Target, the sulfurtransferase complex subunit TusB of a Candidatus Bathyarchaeota archaeon (possibly one domain of it): MLIILSKSPFVGDYASIFDMALRAVQKGEKVGVLHIHDSCTALTSDEYSKKLVDAGLNVYALKADCEARGLLKKIKKEVKIVDYQDWVKLVMDEYDRIVSWT

Starting binder, a nanobody (VHH): QVQLVETGGGLVQPGGSLKLSCAASGSDFEVNAMGWYRQAPGKQRELVATMDKDGTTKSEDSVKGRFTISRDNAKNTVYLQMNSLKPEDTAVYYCNALIYSGDYQAYWGQGTQVTVSS

The site on TusB combined a helical face (Tyr84, Gln85, Trp87, Val88, Val91, Met92), strand residues (Ile4, Ile98 to Ser100) and loop residues (Ile36, His37, Asp83, Thr102), with Ala64, Asp65, Ala68 and Arg69 nearby. Numbering is sequential along each chain and follows no antibody scheme. All structures and outcomes here were computed, and no assay stands behind them. Each candidate was compared with the parent sequence, the best design up to that point.

The first candidate changed the binder's CDR3: Leu98 to Val, Tyr100 to Phe and Tyr104 to Asp. Leu98 had rested on target Tyr84 and Trp87, and Tyr100 had grazed Thr102. Tyr104 had packed against Ile4, Ile36 and Trp87, with a hydrogen bond to His37 and a backbone one to Ser100. Per the model, these mutations probably impaired recognition of TusB. No reliable pose emerged. A small charged side chain among hydrophobic neighbours at 104 was a plausible cause, though it was not tested alone.

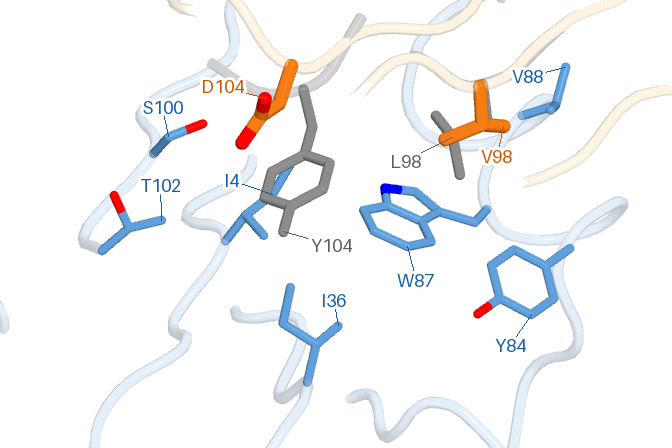
Tyr104 to Asp and Leu98 to Val, overlaid on the parent's pose near target Ile4, Ile36, Tyr84 and Trp87, with old side chains gray, new ones orange and target residues blue. These views use one predicted model apiece and draw its polar contacts as dashes; the discussion ignores those that don't recur across predictions.

Next came Thr50 to Tyr and Lys53 to Ile in CDR2, with Tyr104 to His. Thr50 had lain against target Gln85, Lys53 had brushed His37 and Tyr84, and Tyr104 had occupied its patch by Trp87. Relative to the parent sequence, this was predicted to be a poorer binder. The model could not place it with confidence. Histidine is smaller and more polar than tyrosine and may have filled the patch badly, but either CDR2 mutation could have contributed.

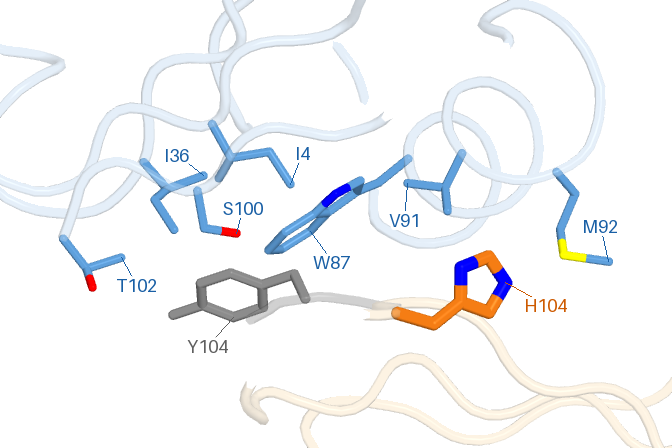
Tyr104 to His, overlaid on the parent's pose, with target Ile4, Ile36, Trp87 and Ser100.

Another candidate combined Asp52 to Leu, Leu98 to Phe and Gln105 to Pro. Asp52 and Leu98 had both touched target Tyr84, Leu98 also met Trp87, and Gln105 had no stable partner. Incorporating these mutations was expected to reduce affinity. The pose was again uncertain. A bulkier ring might have crowded the target's aromatics, or proline might have bent the backbone beside Tyr104.

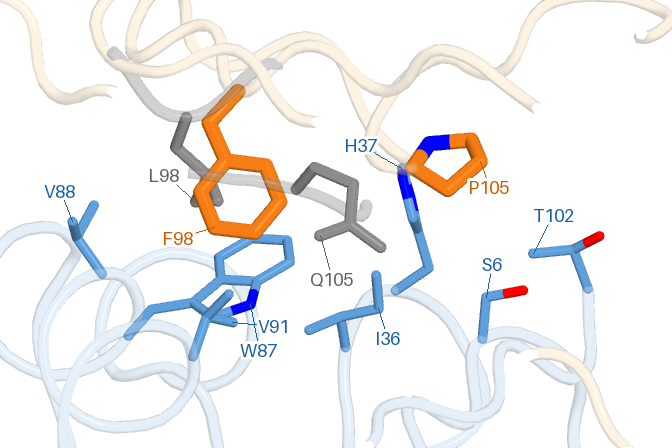
Leu98 to Phe and Gln105 to Pro, with target Ile36, His37, Trp87 and Val88.

Asn96 to Ser shortened a CDR3 residue that had only skimmed target Val88. Following this mutation, the binder was predicted to bind about as strongly as before. Serine lightly touched Val88 and Met92, while binder Ala33 lost its packing on Tyr84. Position 96 seemed peripheral, and the parent was kept.

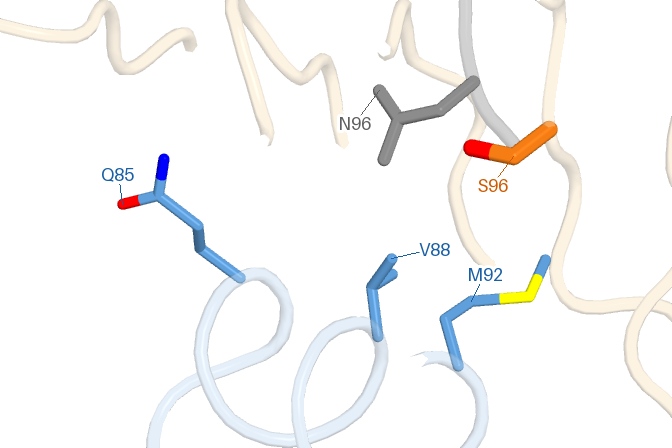
Asn96 to Ser, with target Gln85, Val88 and Met92.

Asn32 to Val in CDR1 was tried with Leu98 to Glu and Ala106 to Gly. Asn32 had grazed target Tyr84, Leu98 had lain on Tyr84 and Trp87, and Ala106 on Met92. With these mutations, computed binding came out weaker than for the parent. No dependable pose was found. Putting a charge against aromatic rings and removing a methyl group beside methionine could each have eroded hydrophobic packing.

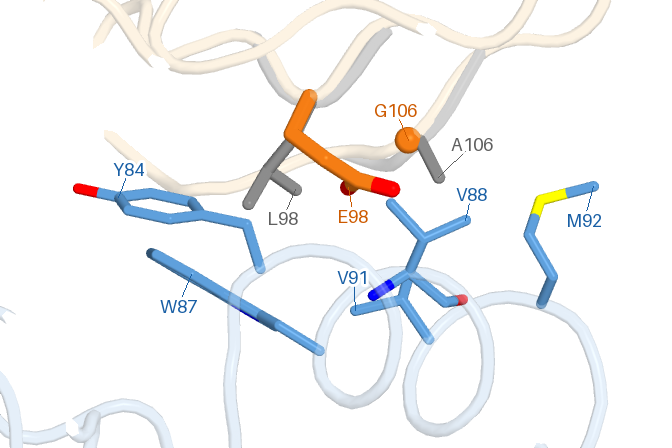
Leu98 to Glu and Ala106 to Gly, overlaid on the parent's pose, with target Tyr84, Trp87 and Met92.

The next candidate carried Asn32 to Glu, Lys53 to Arg and Asp103 to Asn. The old residues had made only glancing contacts, with target Tyr84, with His37 and Tyr84, and with Ser100, respectively. Per the model, the set probably enhanced recognition, and it became the parent sequence. Glu32 hydrogen-bonded to His37 and packed on Trp87, despite lying near the like charge of Asp65. Arg53 merely brushed His37. Asn103 packed on target Ile98 and hydrogen-bonded to Ser100 and to the backbone of both, while binder Tyr100 settled on Thr102 and Tyr104 on Ser100. An amide can donate hydrogen bonds where a carboxylate cannot, which may have helped CDR3 engage the strand, although no mutation was isolated.

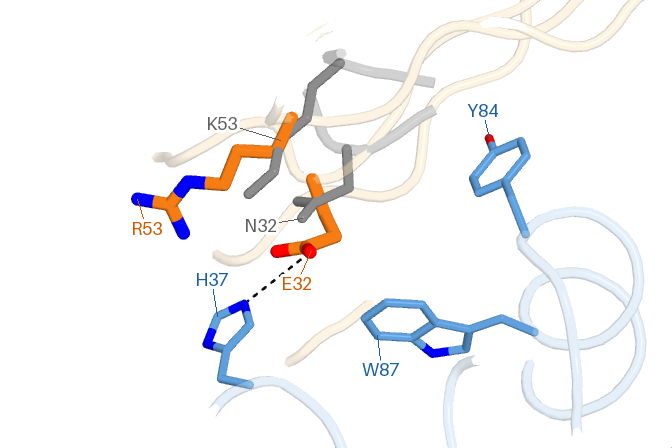
Asn32 to Glu and Lys53 to Arg, with target His37, Tyr84 and Trp87.

Glu32 to Arg then reversed the charge of the residue that bonded to target His37, touched Trp87 and sat near Asp65. Relative to the parent, this made a poorer binder in the prediction. Arginine formed a salt bridge with Asp65, hydrogen-bonded to Tyr84 and packed on Tyr84 and Trp87. However, the His37 bond disappeared, as did the packing of binder Tyr104 on Ser100. The contacts did not clearly explain the result, but matching the neighbouring charge was evidently not enough.

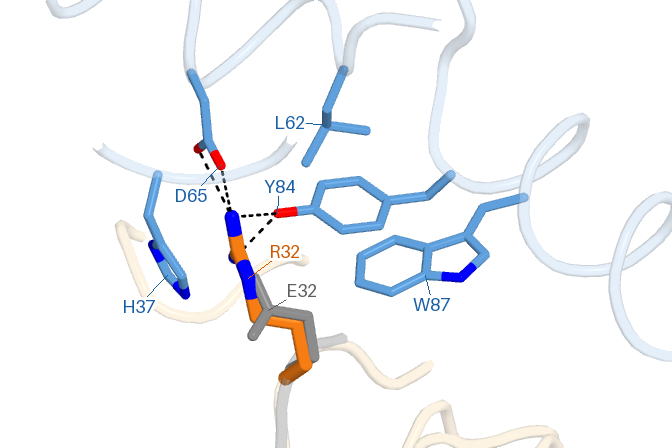
Glu32 to Arg, with target His37, Asp65, Tyr84 and Trp87.

Ala106 to Val enlarged the CDR3 side chain lying on target Met92. Incorporating it was predicted to boost affinity, and it was carried forward. Valine reached Val91 as well as Met92, probably covering the hydrophobic helix face more fully. The gain came even though binder Leu98 left Tyr84 and Glu32 lost its His37 bond, while also moving clear of Asp65.

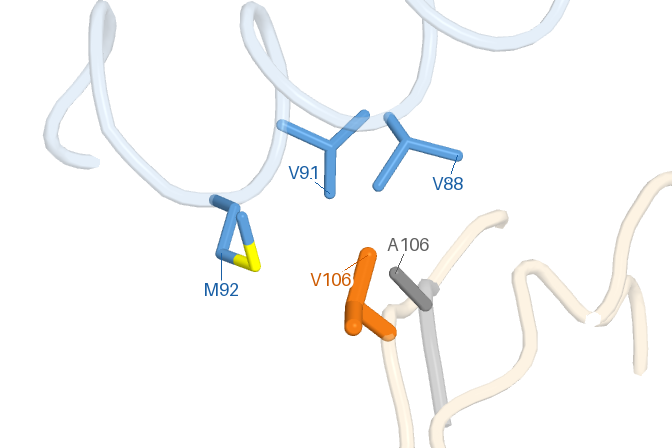
Ala106 to Val, with target Val88, Val91 and Met92.

Ala33 to Leu, Asp54 to Tyr and Gln105 to Gly were made together, one in each CDR. Ala33 had packed on target Tyr84, Asp54 had no lasting contact, and Gln105 had skimmed Val91. Following these mutations, the binder was modelled to bind more strongly, and it became the new parent. Leu33 stayed on Tyr84 and Gly105 made no steady contact. Tyr54 lay across Ala64 and Ala68 and hydrogen-bonded to Asp65. Binder Glu32 now bonded to His37 and Tyr84, and Arg53 to His37, although Glu32 no longer packed on Tyr84, nor Leu98 on Val88. Small alanines leave room for a flat ring, so Tyr54 plausibly extended the interface, but the credit belonged to the set.

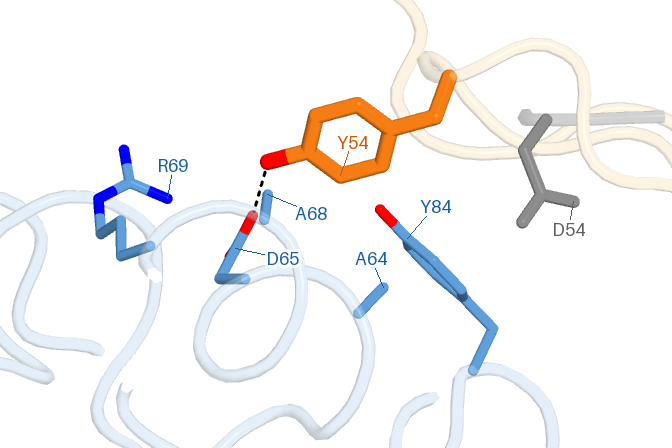
Asp54 to Tyr, with target Ala64, Asp65, Ala68 and Arg69.

A CDR2 candidate followed: Asp52 to Thr, Arg53 to Asn and Tyr54 to Leu. These residues had contacted target Tyr84, His37, and the Ala64 to Ala68 stretch, respectively. With these mutations, predicted binding came out weaker than for the parent. Thr52 still met Tyr84, but Asn53 and Leu54 found no steady partners, and binder Glu32 lost its His37 bond. The shorter side chains probably lacked the reach, and leucine had no hydroxyl to offer Asp65.

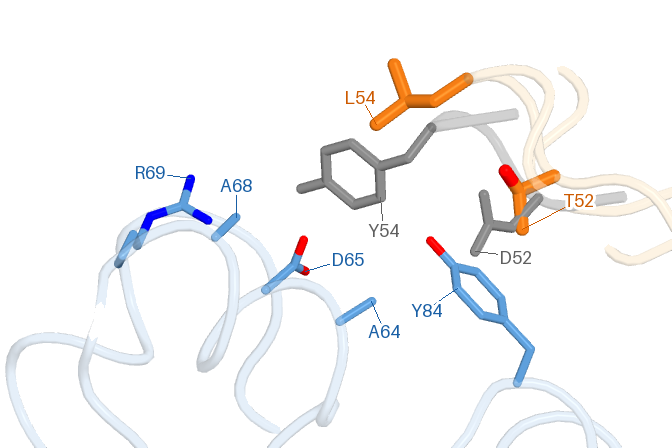
Tyr54 to Leu and Asp52 to Thr, with target Ala64, Asp65, Ala68 and Tyr84.

Asp28 to Ser removed a charge from a CDR1 position with no regular target contact. Per the model, it probably left recognition intact. Serine stayed off the target too, which likely explained the indifference, and the parent was retained.

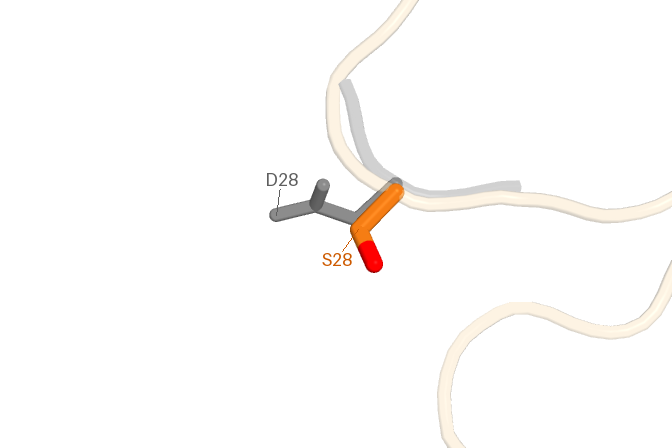
Asp28 to Ser, with no target residue near enough to draw.

Val31 to Ile enlarged another CDR1 residue that had stood clear of TusB. Relative to the parent, the result was predicted to be an equivalent binder. Isoleucine found no partner, and a new hydrogen bond from binder Tyr37 to target Gln85 brought no evident benefit. The mutation was not kept.

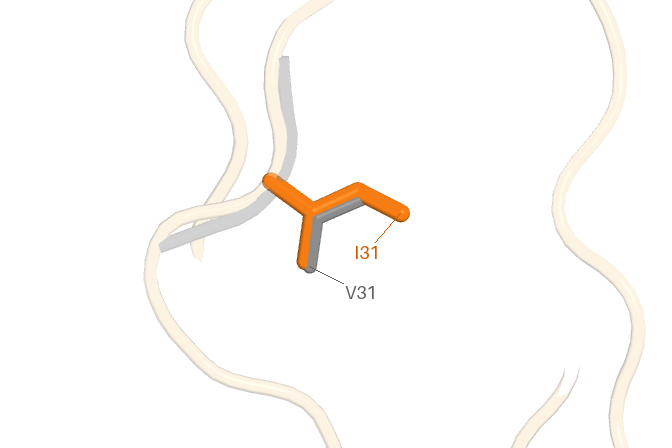
Val31 to Ile, with no target residue within drawing range.

Asp52 to Pro, Lys58 to Arg and Val106 to Leu came next. Asp52 had packed on target Tyr84, Lys58 in CDR2 had formed a salt bridge with Asp83, and Val106 by now touched Val88, Val91 and Met92. Incorporating them was expected to reduce affinity sharply. Pro52 and Leu106 kept the same partners, but Arg58 only brushed Asp83 and Gln85. Binder Arg53 lost its His37 bond, and Tyr54 lost Ala64 and Asp65. Glu32 gained packing on Tyr84 but came near Asp65 again, and Tyr100 reached Ser100. The damage seemed to centre on CDR2, perhaps through the broken salt bridge and a loop reshaped by proline.

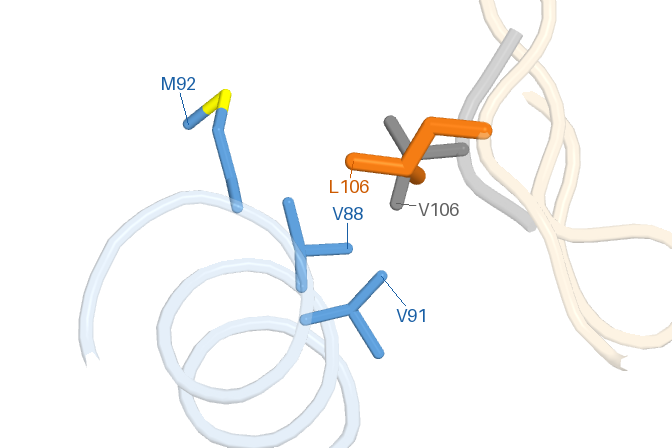
Val106 to Leu, with target Val88, Val91 and Met92.

Leu33 to Asp put a charge where leucine had rested on target Tyr84. Following this mutation, the binder was predicted to bind far more weakly. Aspartate made no stable contact and the pose shifted, costing the packing of binder Asn103 on target Ile98 and of framework Trp108 on Met92. Alanine and leucine had both sat on Tyr84, suggesting that this spot called for a nonpolar side chain.

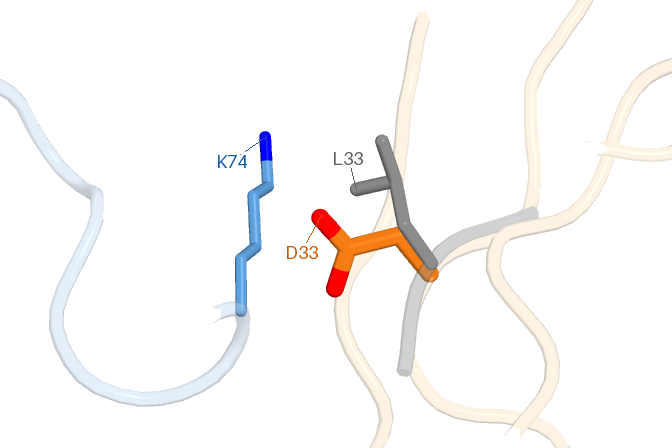
Leu33 to Asp, with the parent overlaid on the new pose and target Lys74 drawn.

Thr57 to Ile altered a CDR2 residue without a consistent target contact. With it, computed binding came out about equal to the parent's. Isoleucine also stayed out of the interface, so its extra hydrophobic surface presumably went unused. The parent stood.

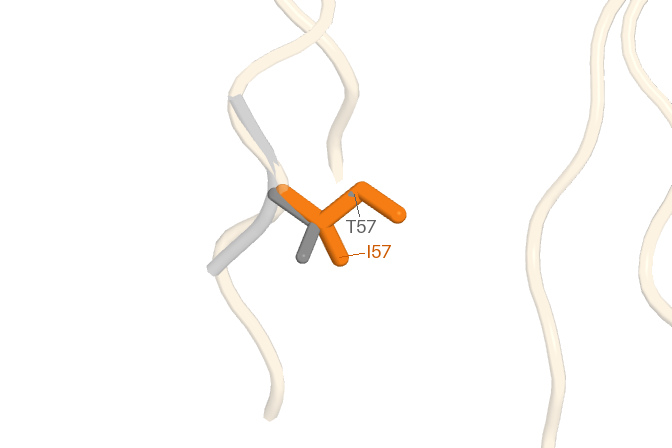
Thr57 to Ile, with no target residue close enough to show.

Glu32 to Phe, Tyr54 to Met and Tyr104 to Asn spanned the three CDRs. Glu32 had bonded to target His37 and Tyr84, Tyr54 had covered Ala64, Asp65 and Ala68, and Tyr104 had packed on Ile4, Ile36, Trp87 and Ser100. Per the model, these mutations probably impaired recognition severely. No trustworthy pose remained. Losing both tyrosine rings and the glutamate's hydrogen bonds at once was the likely cause.

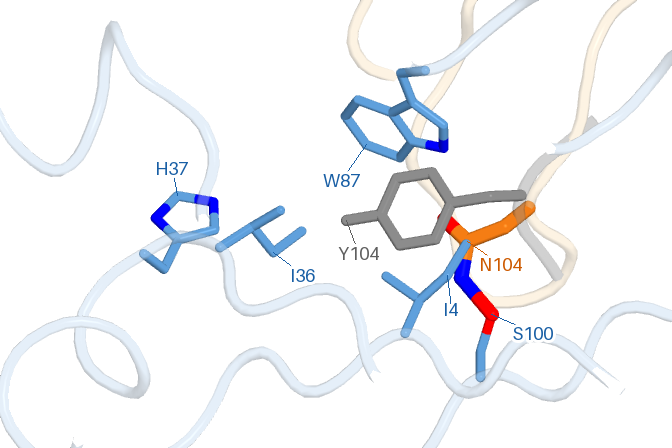
Tyr104 to Asn, with target Ile4, Ile36, His37, Trp87 and Ser100.

Asp52 to Tyr, Arg53 to Val and Val106 to Ile replaced residues that had met target Tyr84, His37, and the Val88, Val91 and Met92 patch, respectively. Relative to the parent, this was predicted to be a much poorer binder. Its placement was too uncertain to read contacts from. Valine could not hydrogen-bond to His37 as arginine had, and the larger side chains at 52 and 106 may have crowded the helix.

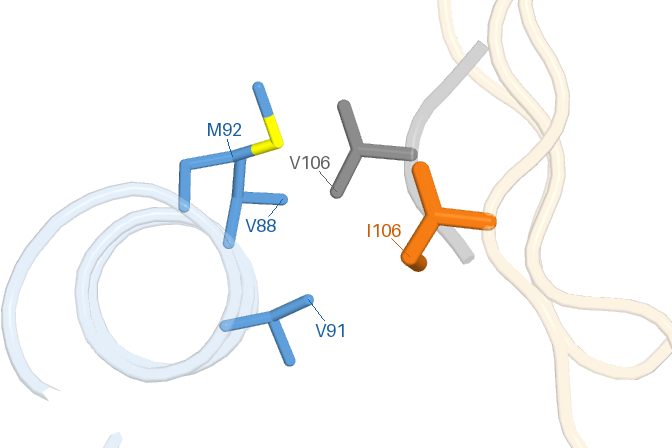
Val106 to Ile, with target Val88, Val91 and Met92.

Arg53 to Val was also paired with Lys58 to Asn and Tyr104 to Leu. The old residues had supplied a hydrogen bond to target His37, the Asp83 salt bridge, and packing on Ile4, Ile36, Trp87 and Ser100. Incorporating these mutations was predicted to reduce affinity greatly. Val53 and Asn58 lost touch with the target, and in a shifted pose Leu104 packed only on Trp87 and Val88. Binder Tyr100 moved from Thr102 to Ile4, Leu98 moved from Trp87 to Tyr84 and Val88, and Glu32 lost its Tyr84 bond. The binder had probably given up too many anchors to hold its orientation.

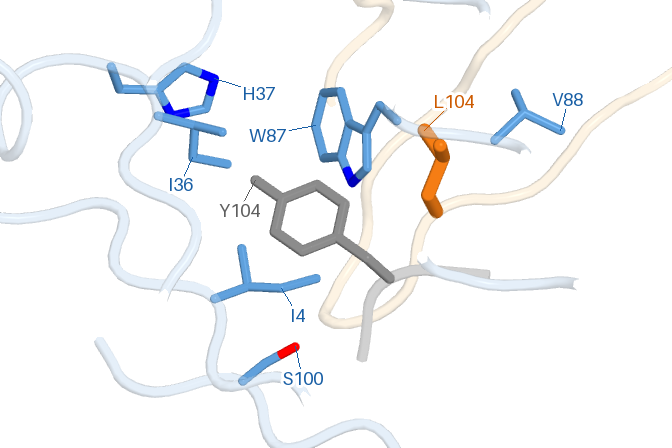
Tyr104 to Leu, with target Ile4, Ile36, Trp87, Val88 and Ser100.

The best design carried Asn32 to Glu, Ala33 to Leu, Lys53 to Arg, Asp54 to Tyr, Asp103 to Asn, Gln105 to Gly and Ala106 to Val. It had a confidently modelled interface and was predicted to bind far better than the start.

Final sequence: QVQLVETGGGLVQPGGSLKLSCAASGSDFEVELMGWYRQAPGKQRELVATMDRYGTTKSEDSVKGRFTISRDNAKNTVYLQMNSLKPEDTAVYYCNALIYSGNYGVYWGQGTQVTVSS

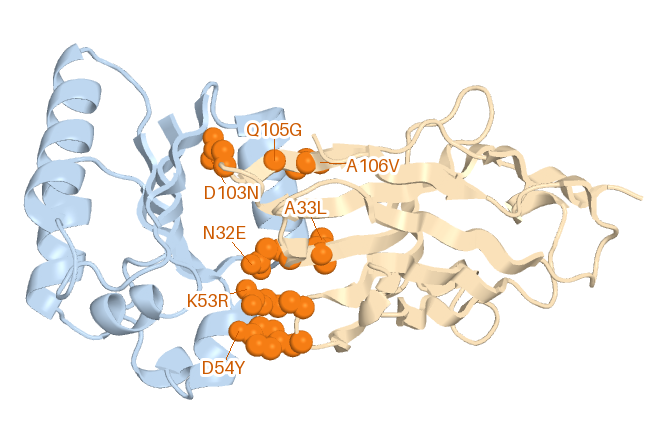
The final complex, with the target pale blue, the binder pale orange and the side chains that differ from the start as orange spheres.

Overall, the predictions favored nonpolar cover for the target's helical face: binder Leu33 on Tyr84, Leu98 on Trp87, Val106 on Val88, Val91 and Met92, and Trp108 on Met92. They also favored tyrosine at 104, against Ile4, Ile36 and Trp87, and at 54, across Ala64 and Ala68 with a bond to Asp65. Around this core, the preferred polar residues were Glu32 and Arg53 at target His37, Asn103 along the Ile98 to Ser100 strand, and Lys58 at Asp83.

The clearest things to avoid, each shown by a single mutation, were aspartate at binder position 33 and arginine at 32. Every candidate that replaced Asp52, Lys58, Leu98, Tyr104 or the acquired Tyr54, or went larger than valine at 106, was also predicted to bind more weakly, though always alongside other mutations. The substitutions tried at 28, 31, 57 and 96 made little predicted difference.